# Side-chain replacements in a minibinder against a Halobacterial output domain

The target is the Halobacterial output domain-containing protein from *Natrarchaeobius chitinivorans*.

Target sequence: MMMGDTDTGKEMIGKSNYSWSNTAPSIAVIDAIAAIENVKSSDLEGSLDAPLFNYIDPEALDRLITSDSQIKVSFTFDEYYVLIDRDGLSVSYD

Starting minibinder: SEERRRRIIPLGGEGSKVFLEITLSTKPSEEDIEAVLKLLKKAAEKLGIPFTEEKVKKIAEEILKIAKEPDDQEVIVGVLIKPPEEEEQ

In silico complex, binder last:
Amino acid sequence: MMMGDTDTGKEMIGKSNYSWSNTAPSIAVIDAIAAIENVKSSDLEGSLDAPLFNYIDPEALDRLITSDSQIKVSFTFDEYYVLIDRDGLSVSYD
Amino acid sequence: SEERRRRIIPLGGEGSKVFLEITLSTKPSEEDIEAVLKLLKKAAEKLGIPFTEEKVKKIAEEILKIAKEPDDQEVIVGVLIKPPEEEEQ
């Protein structure tokens, strides 16, 4: 099945429009990393060295990415490099 | 080289690696600036990087310069560099 949600294994290239209207950017990051780790999103914090939201404020992240301004946020988390903007999300190994 | 001028406002740290970077390409609102500062503050606190009033002023001032220079500019704010693992001996 060809889907708009491809590359769910190791790297997400989610350059789809309107992804943020259905899912908060902060949640999308958790879901993407959980998919890479092959775990449930609710279990992710228990399987990583540090919870993502201990140093990335989810409300601030969501506000910035859904802003009318063009704002891009990137950060490292564990072994991952995450890049987020209005158009989508990418996760790669750092 | 790059098609846009970049202003880089390092938050702190003397490590070798960027942990958090926020890029603003268009004029931000006051609410955007507040969110930038909130995001940087939480990351700085967790990483043990001082988030001083002087740094807050500098960040806000540099962000507001976008309104004065509307052409082809990116403001990169809060390049947080992971502190070296001093405990990792």
């Amino acid at each position: 099945m060809m889907m708009g949600d491809t590359d769910t294994g190791k790297e997400m290239i989610g350059k789809s429009n309107y992804s943020w209207s259905n899912t908060a950017p902060s949640i999308a990051v958790i879901d993407a990393i959980a998919a890479i780790e092959n775990v449930k999103s609710s279990d992710l914090e228990g399987s990583l060295d540090a919870p993502l939201f201990n140093y990335i404020d989810p409300e601030a992240l969501d506000r910035l990415i859904t802003s009318d301004s063009q704002i891009k946020v990137s950060f490292t988390f564990d072994e991952y490099y995450v890049l987020i903007d209005r158009d989508g999300l990418s996760v790669s190994y750092d | 080289s790059e098609e846009r001028r970049r202003r880089i406002i390092p938050l702190g740290g003397e490590g070798s690696k960027v942990f958090l970077e926020i890029t603003l390409s268009t004029k931000p609102s006051e609410e955007d600036i507040e969110a930038v500062l909130k995001l940087l503050k939480k990351a700085a606190e967790k990483l043990g990087i001082p988030f001083t009033e002087e740094k807050v002023k500098k960040i806000a001032e540099e962000i507001l310069k976008i309104a004065k220079e509307p052409d082809d500019q990116e403001v990169i704010v809060g390049v947080l560099i992971k502190p070296p693992e001093e405990e990792e001996q």

All structures and binding effects described here come from computation, and none from measurement.

## The loops flanking the binder's second strand

Step 1 changes valine 18 to isoleucine, at a binder loop position that only grazes the target's Thr76. The variant outperforms the starting design in silico and becomes the parent for subsequent replacements. Ile18 makes the same marginal contact, so the interface offers no clear explanation for the gain.

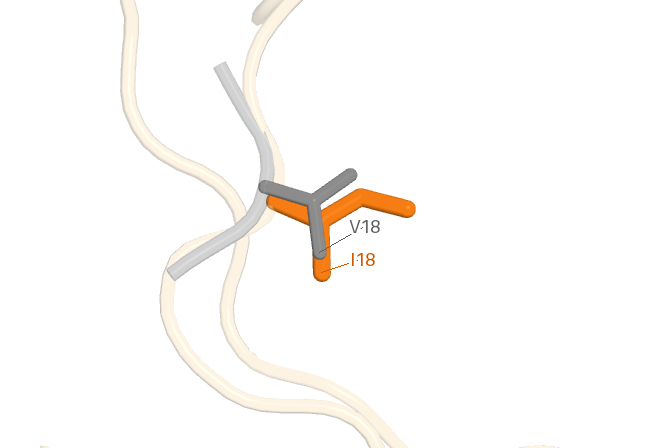
Valine 18 to isoleucine, with the old side chain in gray and the new one in orange; target residues, blue in these close-ups, are too distant to appear here. Throughout, dashed lines are the polar contacts of just the one model drawn; a bond that most other predictions lack is treated as absent in the text.

Step 2 changes lysine 27 to leucine in the loop after the strand, where the binder's backbone hydrogen-bonds to the target's Ser69. The variant matches the parent in silico and is not retained. Leu27 keeps the bond, which probably depends little on the side chain.

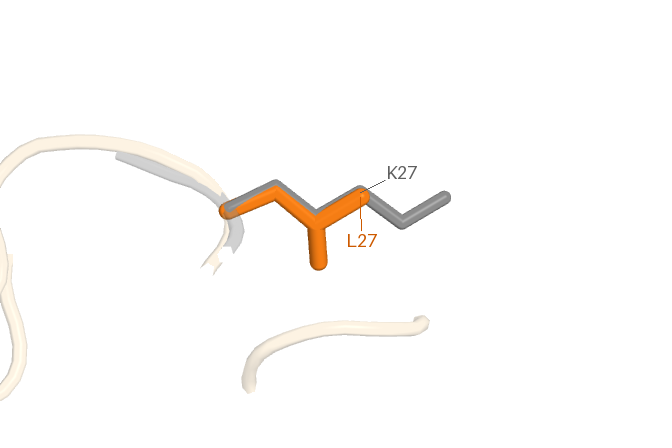
Lysine 27 to leucine, with no target residue near enough to be drawn.

## The first helix and adjoining strand

Step 3 combines phenylalanine 19 to proline with lysine 38 to arginine. The binder's loop residue Phe19 rests on the target's Tyr55 and pairs its backbone with Thr76. Lys38, in the first helix, packs against the target's Asp57 and Ala60 and forms a salt bridge with Glu59. In silico the pair performs on a par with the parent, which stays. Pro19 keeps the backbone pairing and trades packing on Tyr55 for a hydrogen bond, while Arg38 bridges to both Asp57 and Glu59. The binder's Ala43 and Leu47 also pack on Tyr55, perhaps compensating for the missing ring.

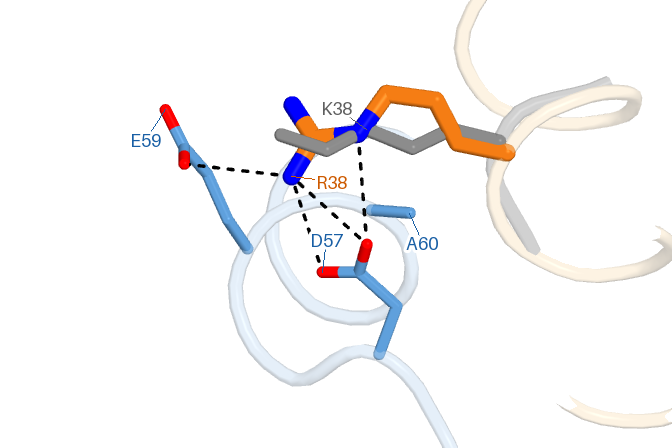
Lysine 38 to arginine beside the target's Asp57, Glu59 and Ala60.

Step 4 changes serine 29 to glycine and aspartate 32 to tyrosine. The binder's Ser29, in a loop, brushes the target's Arg63 and Ser69. Asp32, in the first helix, forms a salt bridge with Arg63, hydrogen-bonds to Ser67 and Ser69, and packs on Ile71. This variant underperforms in silico and is discarded. Gly29 has no stable contact, Tyr32 lies against the target's Leu64 and Ile71 without the polar bonds, and the binder's Lys27 loses its bond to Ser69. Losing this polar network is a plausible cause, although glycine may also loosen the loop.

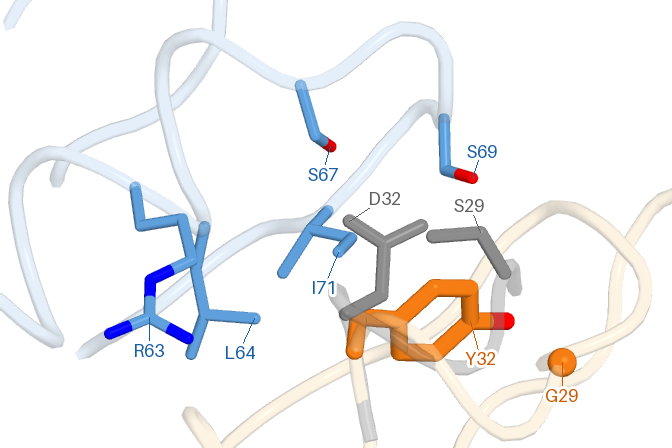
Aspartate 32 to tyrosine and serine 29 to glycine, near the target's Arg63, Leu64, Ser67, Ser69 and Ile71.

Step 5 pairs phenylalanine 19 to proline with lysine 46 to arginine. The binder's Phe19 contacts the target's Tyr55 and Thr76 as before, and Lys46, in the first helix, packs on Asn54 and Tyr55. The combination outperforms the parent in silico and takes its place, so Ile18, Pro19 and Arg46 carry forward. Pro19 retains the backbone bond to Thr76, and Arg46 packs on Tyr55. The binder's Leu39 gains contact with the target's Leu64, and Lys42 with Ile56, while Leu20 stops packing on Phe75 and Lys38 leaves Asp57 and Glu59. Proline may stiffen the loop, and arginine's flat, charged end suits an aromatic neighbor, but neither replacement is tested alone.

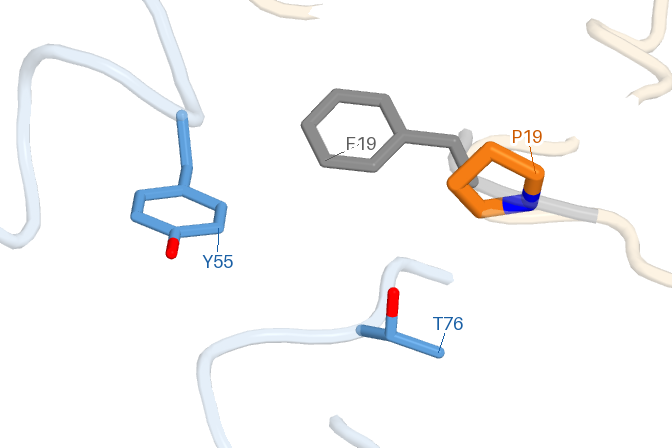
Phenylalanine 19 to proline, with the target's Tyr55 and Thr76.

Step 6 changes leucine 20 to arginine and lysine 42 to leucine. The binder's Leu20, on the second strand, lightly touches the target's Ile56, Val73, Ser74 and Phe75, while Lys42, in the first helix, packs on Asn54, Ile56 and Asp57. The variant underperforms the parent by a wide margin in silico. Arg20 makes only glancing contacts, and Leu42 no longer reaches Asn54. Backbone bonds from the binder's Pro19 to Thr76 and from Ser25 to Gln70 disappear. A charge beside a largely nonpolar patch may disturb the strand pairing, though removing lysine's charge near Asp57 could also contribute.

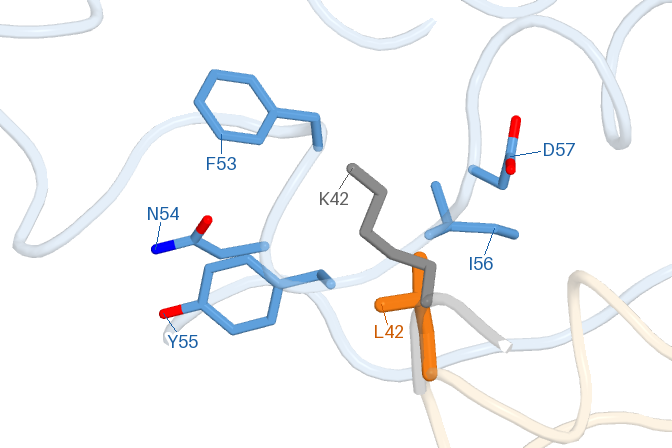
Lysine 42 to leucine against the target's stretch from Phe53 to Asp57.

## Binder positions away from the contact surface

Step 7 changes arginine 4 to proline, in a loop near the binder's amino terminus that has no stable contact with the target. It underperforms in silico, and the parent stands. Pro4 makes no contact either, leaving the decline unexplained by the interface.

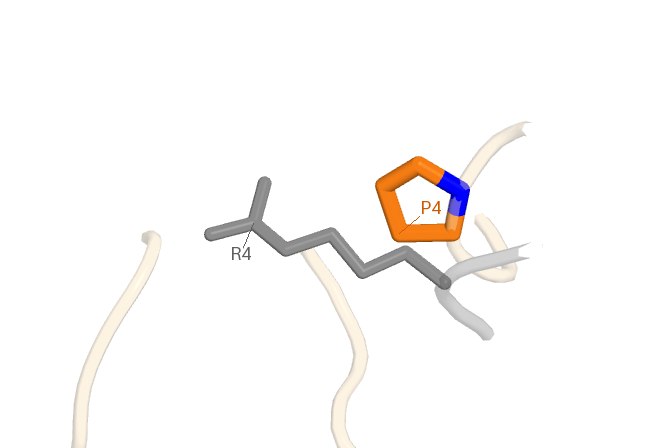
Arginine 4 to proline, with no target residue in range.

Step 8 changes valine 56 to alanine in the binder's second helix, also without steady target contact. Performance in silico is essentially unchanged, and the parent keeps its valine. Ala56 stays clear of the target, and the helix presumably accommodates the smaller side chain.

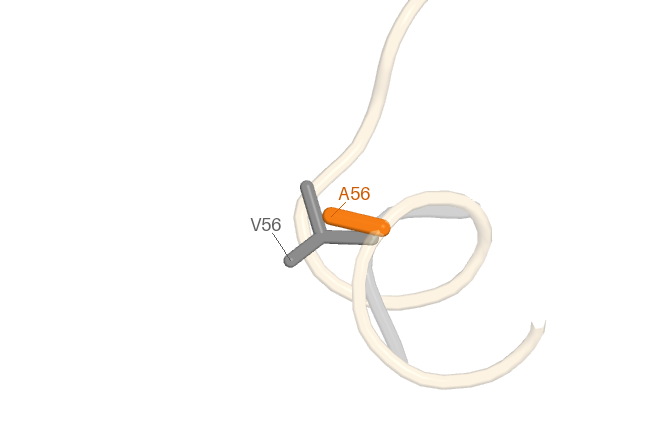
Valine 56 to alanine, with no target residue close by.

Step 9 changes lysine 82 to proline, at a loop position near the binder's carboxyl terminus with no lasting target contact. The result underperforms the parent in silico and is set aside. Pro82 gains no contact, so any cost may arise from proline restricting the binder's own backbone.

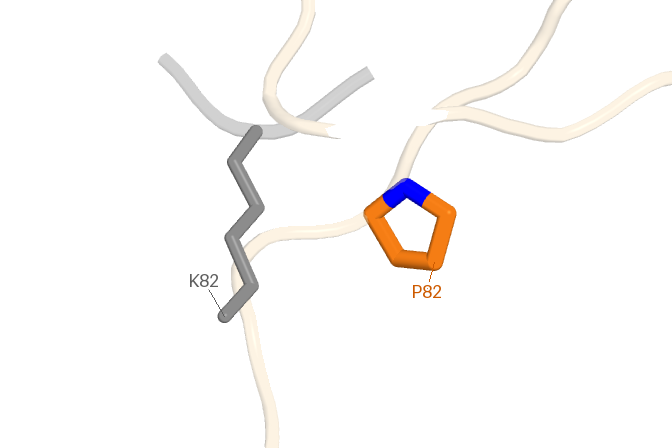
Lysine 82 to proline, with the old binder laid onto the new pose and no target residue close enough to show.

## The helix face and the paired strands

Step 10 changes proline 28 to leucine and lysine 38 to proline. The binder's loop residue Pro28 skims the target's Ser69, and Lys38 now packs only on Ala60. In silico this variant underperforms severely. Leu28 remains peripheral and Pro38 touches the target's Asp57 and Ala60, but the binder's Leu39 loses Val73 and Ser25 stops packing on Gln70. Proline lacks the amide hydrogen that a helix needs, so distortion at position 38 is likely, although the change at 28 may share responsibility.

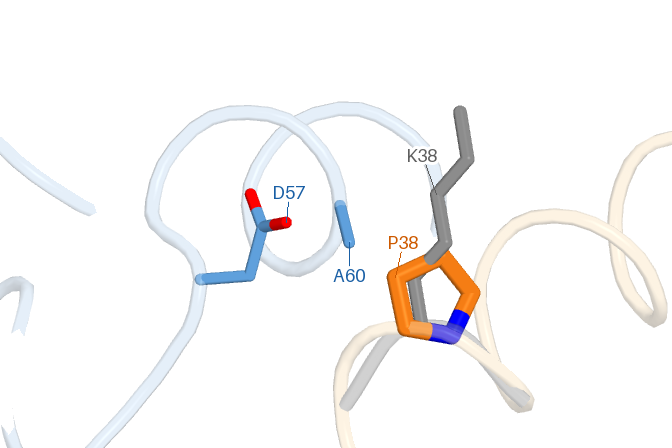
Lysine 38 to proline next to the target's Asp57 and Ala60.

Step 11 combines threonine 23 to serine with lysine 38 to arginine. The binder's Thr23, on the second strand, pairs its backbone with the target's Lys72, and Lys38 rests on Ala60. The variant is level with the parent in silico and is not adopted. Ser23 preserves the pairing, and Arg38 again forms salt bridges with the target's Asp57 and Glu59. As in step 3, these bring no net gain, possibly because exposed ion pairs compete with water.

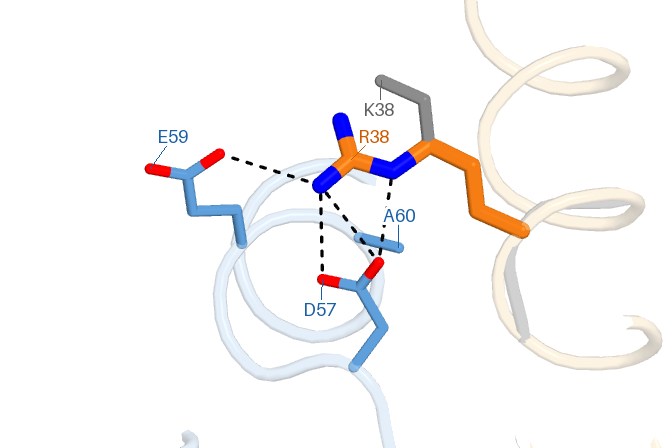
Lysine 38 to arginine, shown with the target's Asp57, Glu59 and Ala60.

Step 12 changes lysine 17 to glutamine and isoleucine 22 to phenylalanine. The binder's Lys17, in a loop, has no steady contact in this parent, whereas Ile22, on the second strand, packs on the target's Val73. The pair underperforms heavily in silico. Gln17 stays free, and Phe22 reaches the target's Leu64 as well as Val73, yet the backbone bonds to Thr76 and Gln70 made by the binder's Pro19 and Ser25 are lost. The larger ring may displace the strand.

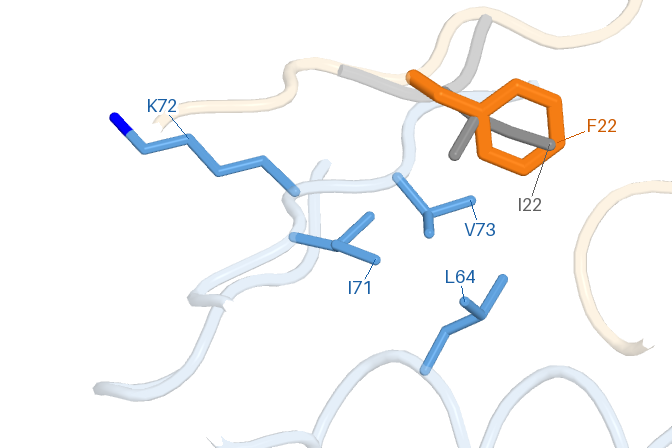
Isoleucine 22 to phenylalanine among the target's Leu64, Ile71, Lys72 and Val73.

Step 13 changes only isoleucine 22 to leucine, at the same contact with the target's Val73. The variant falls far short of the parent in silico. Leu22 still packs on Val73, but the binder's Ser25 and Thr26 lose their hydrogen bonds to the target's Gln70, and Thr26 shifts to Ser69. Because the two side chains are the same size, shape appears to matter: isoleucine branches at the beta carbon, which favors a strand conformation.

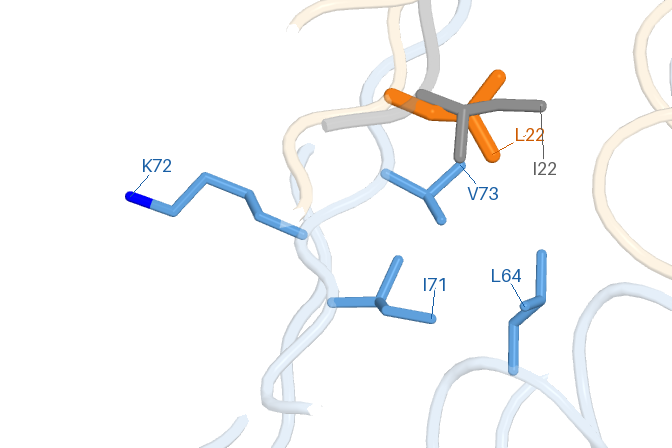
Isoleucine 22 to leucine, with the target's Leu64 and Ile71 to Val73.

Step 14 changes lysine 27 to tyrosine and leucine 39 to lysine. The binder's Lys27 bonds through its backbone to the target's Ser69, and Leu39, in the first helix, nestles among Ile56, Asp57, Ala60, Leu64 and Val73. The variant underperforms drastically in silico. Its placement on the target is too uncertain for new contacts to be assigned. A charge in the mostly hydrophobic pocket is the likelier cause, since position 27 accepts leucine, but the replacements are not separated.

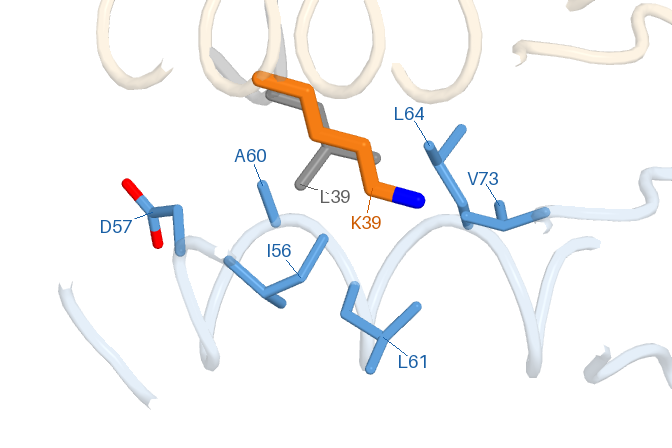
Leucine 39 to lysine, with the variant laid onto the parent's pose beside the target's Ile56, Asp57, Ala60, Leu61, Leu64 and Val73.

Step 15 changes threonine 23 to tryptophan, where the binder's backbone pairs with the target's Lys72. In silico it underperforms the parent substantially. Trp23 keeps the pairing and adds packing on Lys72, while the binder's Ser25 exchanges packing on Gln70 for a hydrogen bond to its backbone. These modest shifts do not account for so large a drop, but the tolerance of serine in step 11 suggests a preference for small polar residues.

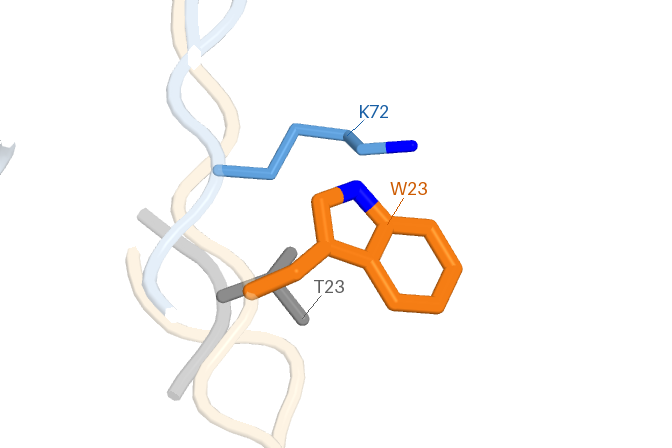
Threonine 23 to tryptophan opposite the target's Lys72.

Step 16 changes arginine 46 to glutamate, at the binder helix position resting on the target's Tyr55. The replacement underperforms in silico, so arginine remains. Glu46 packs on Asn54 and Tyr55, but the contacts of the binder's Leu39 with Leu64 and of Lys42 with Ile56, both gained in step 5, are lost. A negative charge probably suits this aromatic ring and the acidic target less well than a positive one.

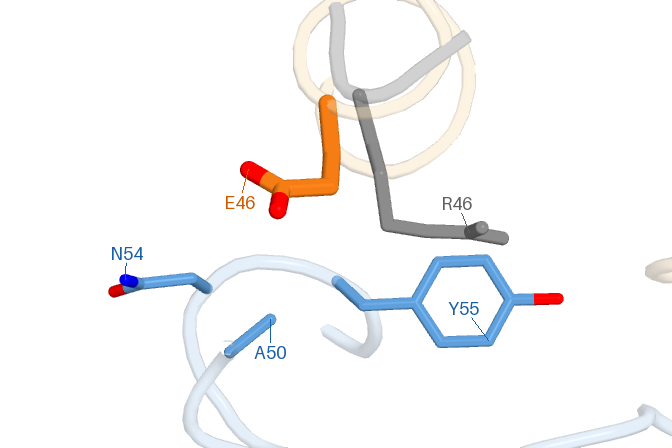
Arginine 46 to glutamate near the target's Ala50, Asn54 and Tyr55.

Step 17 changes isoleucine 22 to tyrosine and lysine 27 to arginine, at the binder's contacts with the target's Val73 and Ser69, respectively. A large deficit in silico leaves the parent in place. Both new residues keep those contacts, but the binder's Leu39 loses Val73 and Lys38 loses Ala60. Tyrosine may crowd the helix away from the target, consistent with a need for isoleucine's shape, although a contribution from Arg27 cannot be excluded.

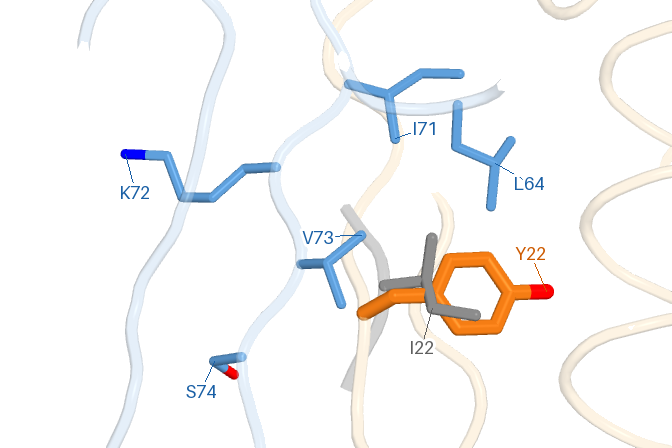
Isoleucine 22 to tyrosine beside the target's Leu64 and Ile71 to Ser74.

## The turn into the first helix

Step 18 changes proline 28 to histidine, where the binder's loop makes slight contact with the target's Ser69. The variant underperforms in silico and is dropped. His28 is equally peripheral, but the binder's Thr26 loses its hydrogen bond and packing with the target's Gln70. Proline's rigidity may hold this loop in position, which would also fit step 10.

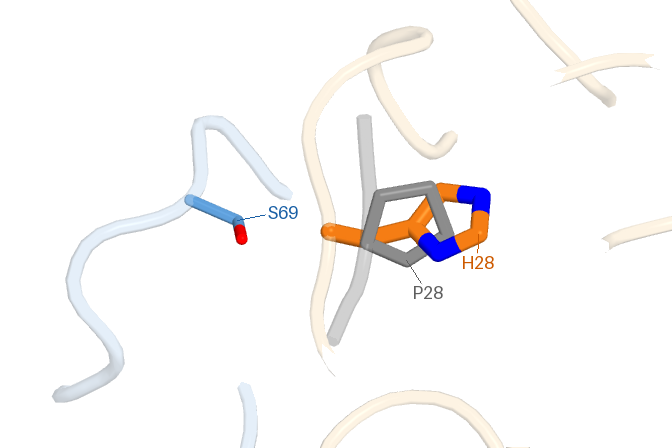
Proline 28 to histidine near the target's Ser69.

Step 19 changes glutamate 31 to leucine, early in the binder's first helix, where the side chain just reaches the target's Arg63. It underperforms the parent markedly in silico. Leu31 instead grazes the target's Leu64 and Ile71, and the binder's Asp32 and Lys27 lose their hydrogen bonds to the loop containing Ser67 and Ser69. The binder's Glu34 forms a salt bridge with Arg63, but Lys38 also approaches that like charge. Leucine's attraction to the nonpolar surface may shift the helix and disrupt the polar network.

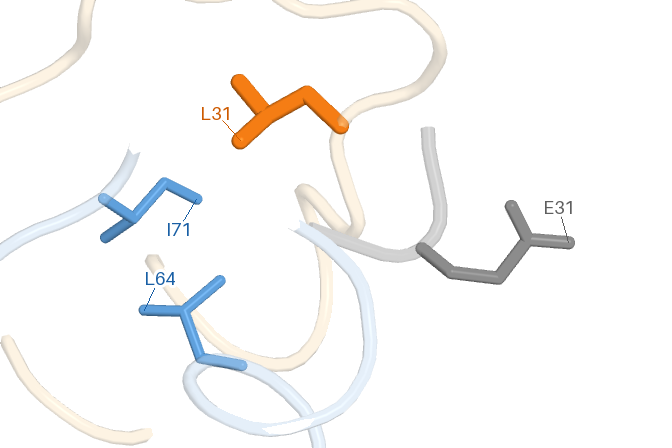
Glutamate 31 to leucine, with the old binder laid onto the new pose beside the target's Leu64 and Ile71.

## What the target favors

The best design is the product of step 5, carrying Ile18, Pro19 and Arg46. It outperforms the starting design in silico, and its interface is predicted with confidence.

Final minibinder: SEERRRRIIPLGGEGSKIPLEITLSTKPSEEDIEAVLKLLKKAAERLGIPFTEEKVKKIAEEILKIAKEPDDQEVIVGVLIKPPEEEEQ

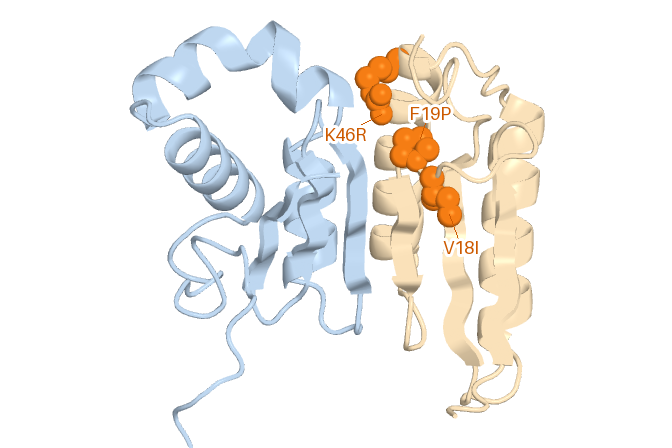
The final complex, with the target in pale blue, the binder in pale orange and the side chains that differ from the start as orange spheres.

The predictions favor a binder that extends the target's sheet, with backbone bonds from binder positions 19, 21, 23 and 25 to the target's Thr76, Ser74, Lys72 and Gln70. Along this strand they favor isoleucine at 22 against the target's Val73 and a small polar residue at 23.

Beside the strand, the modelled helix covers a hydrophobic patch formed by the target's Ile56, Ala60, Leu64 and Val73, using the binder's Ala35, Val36 and especially Leu39. At one end, the predictions favor the binder's Pro28 and acidic Glu31 and Asp32, the latter bonding to the target's Ser67 and Ser69. At the other, they favor a long, positive side chain at binder position 46 over the target's Tyr55, with Lys42 lying near Asp57.

The computed results argue against leucine or aromatic residues at binder position 22, bulk at 23, leucine at 31, a negative charge at 46 and new prolines at 4 or 82. Paired replacements also caution against charges at 20 or 39, tyrosine at 32 and proline within the helix. Extra salt bridges from position 38 bring no predicted advantage, and added contacts generally appear less valuable than preserving the strand pairing and the seating of the helix.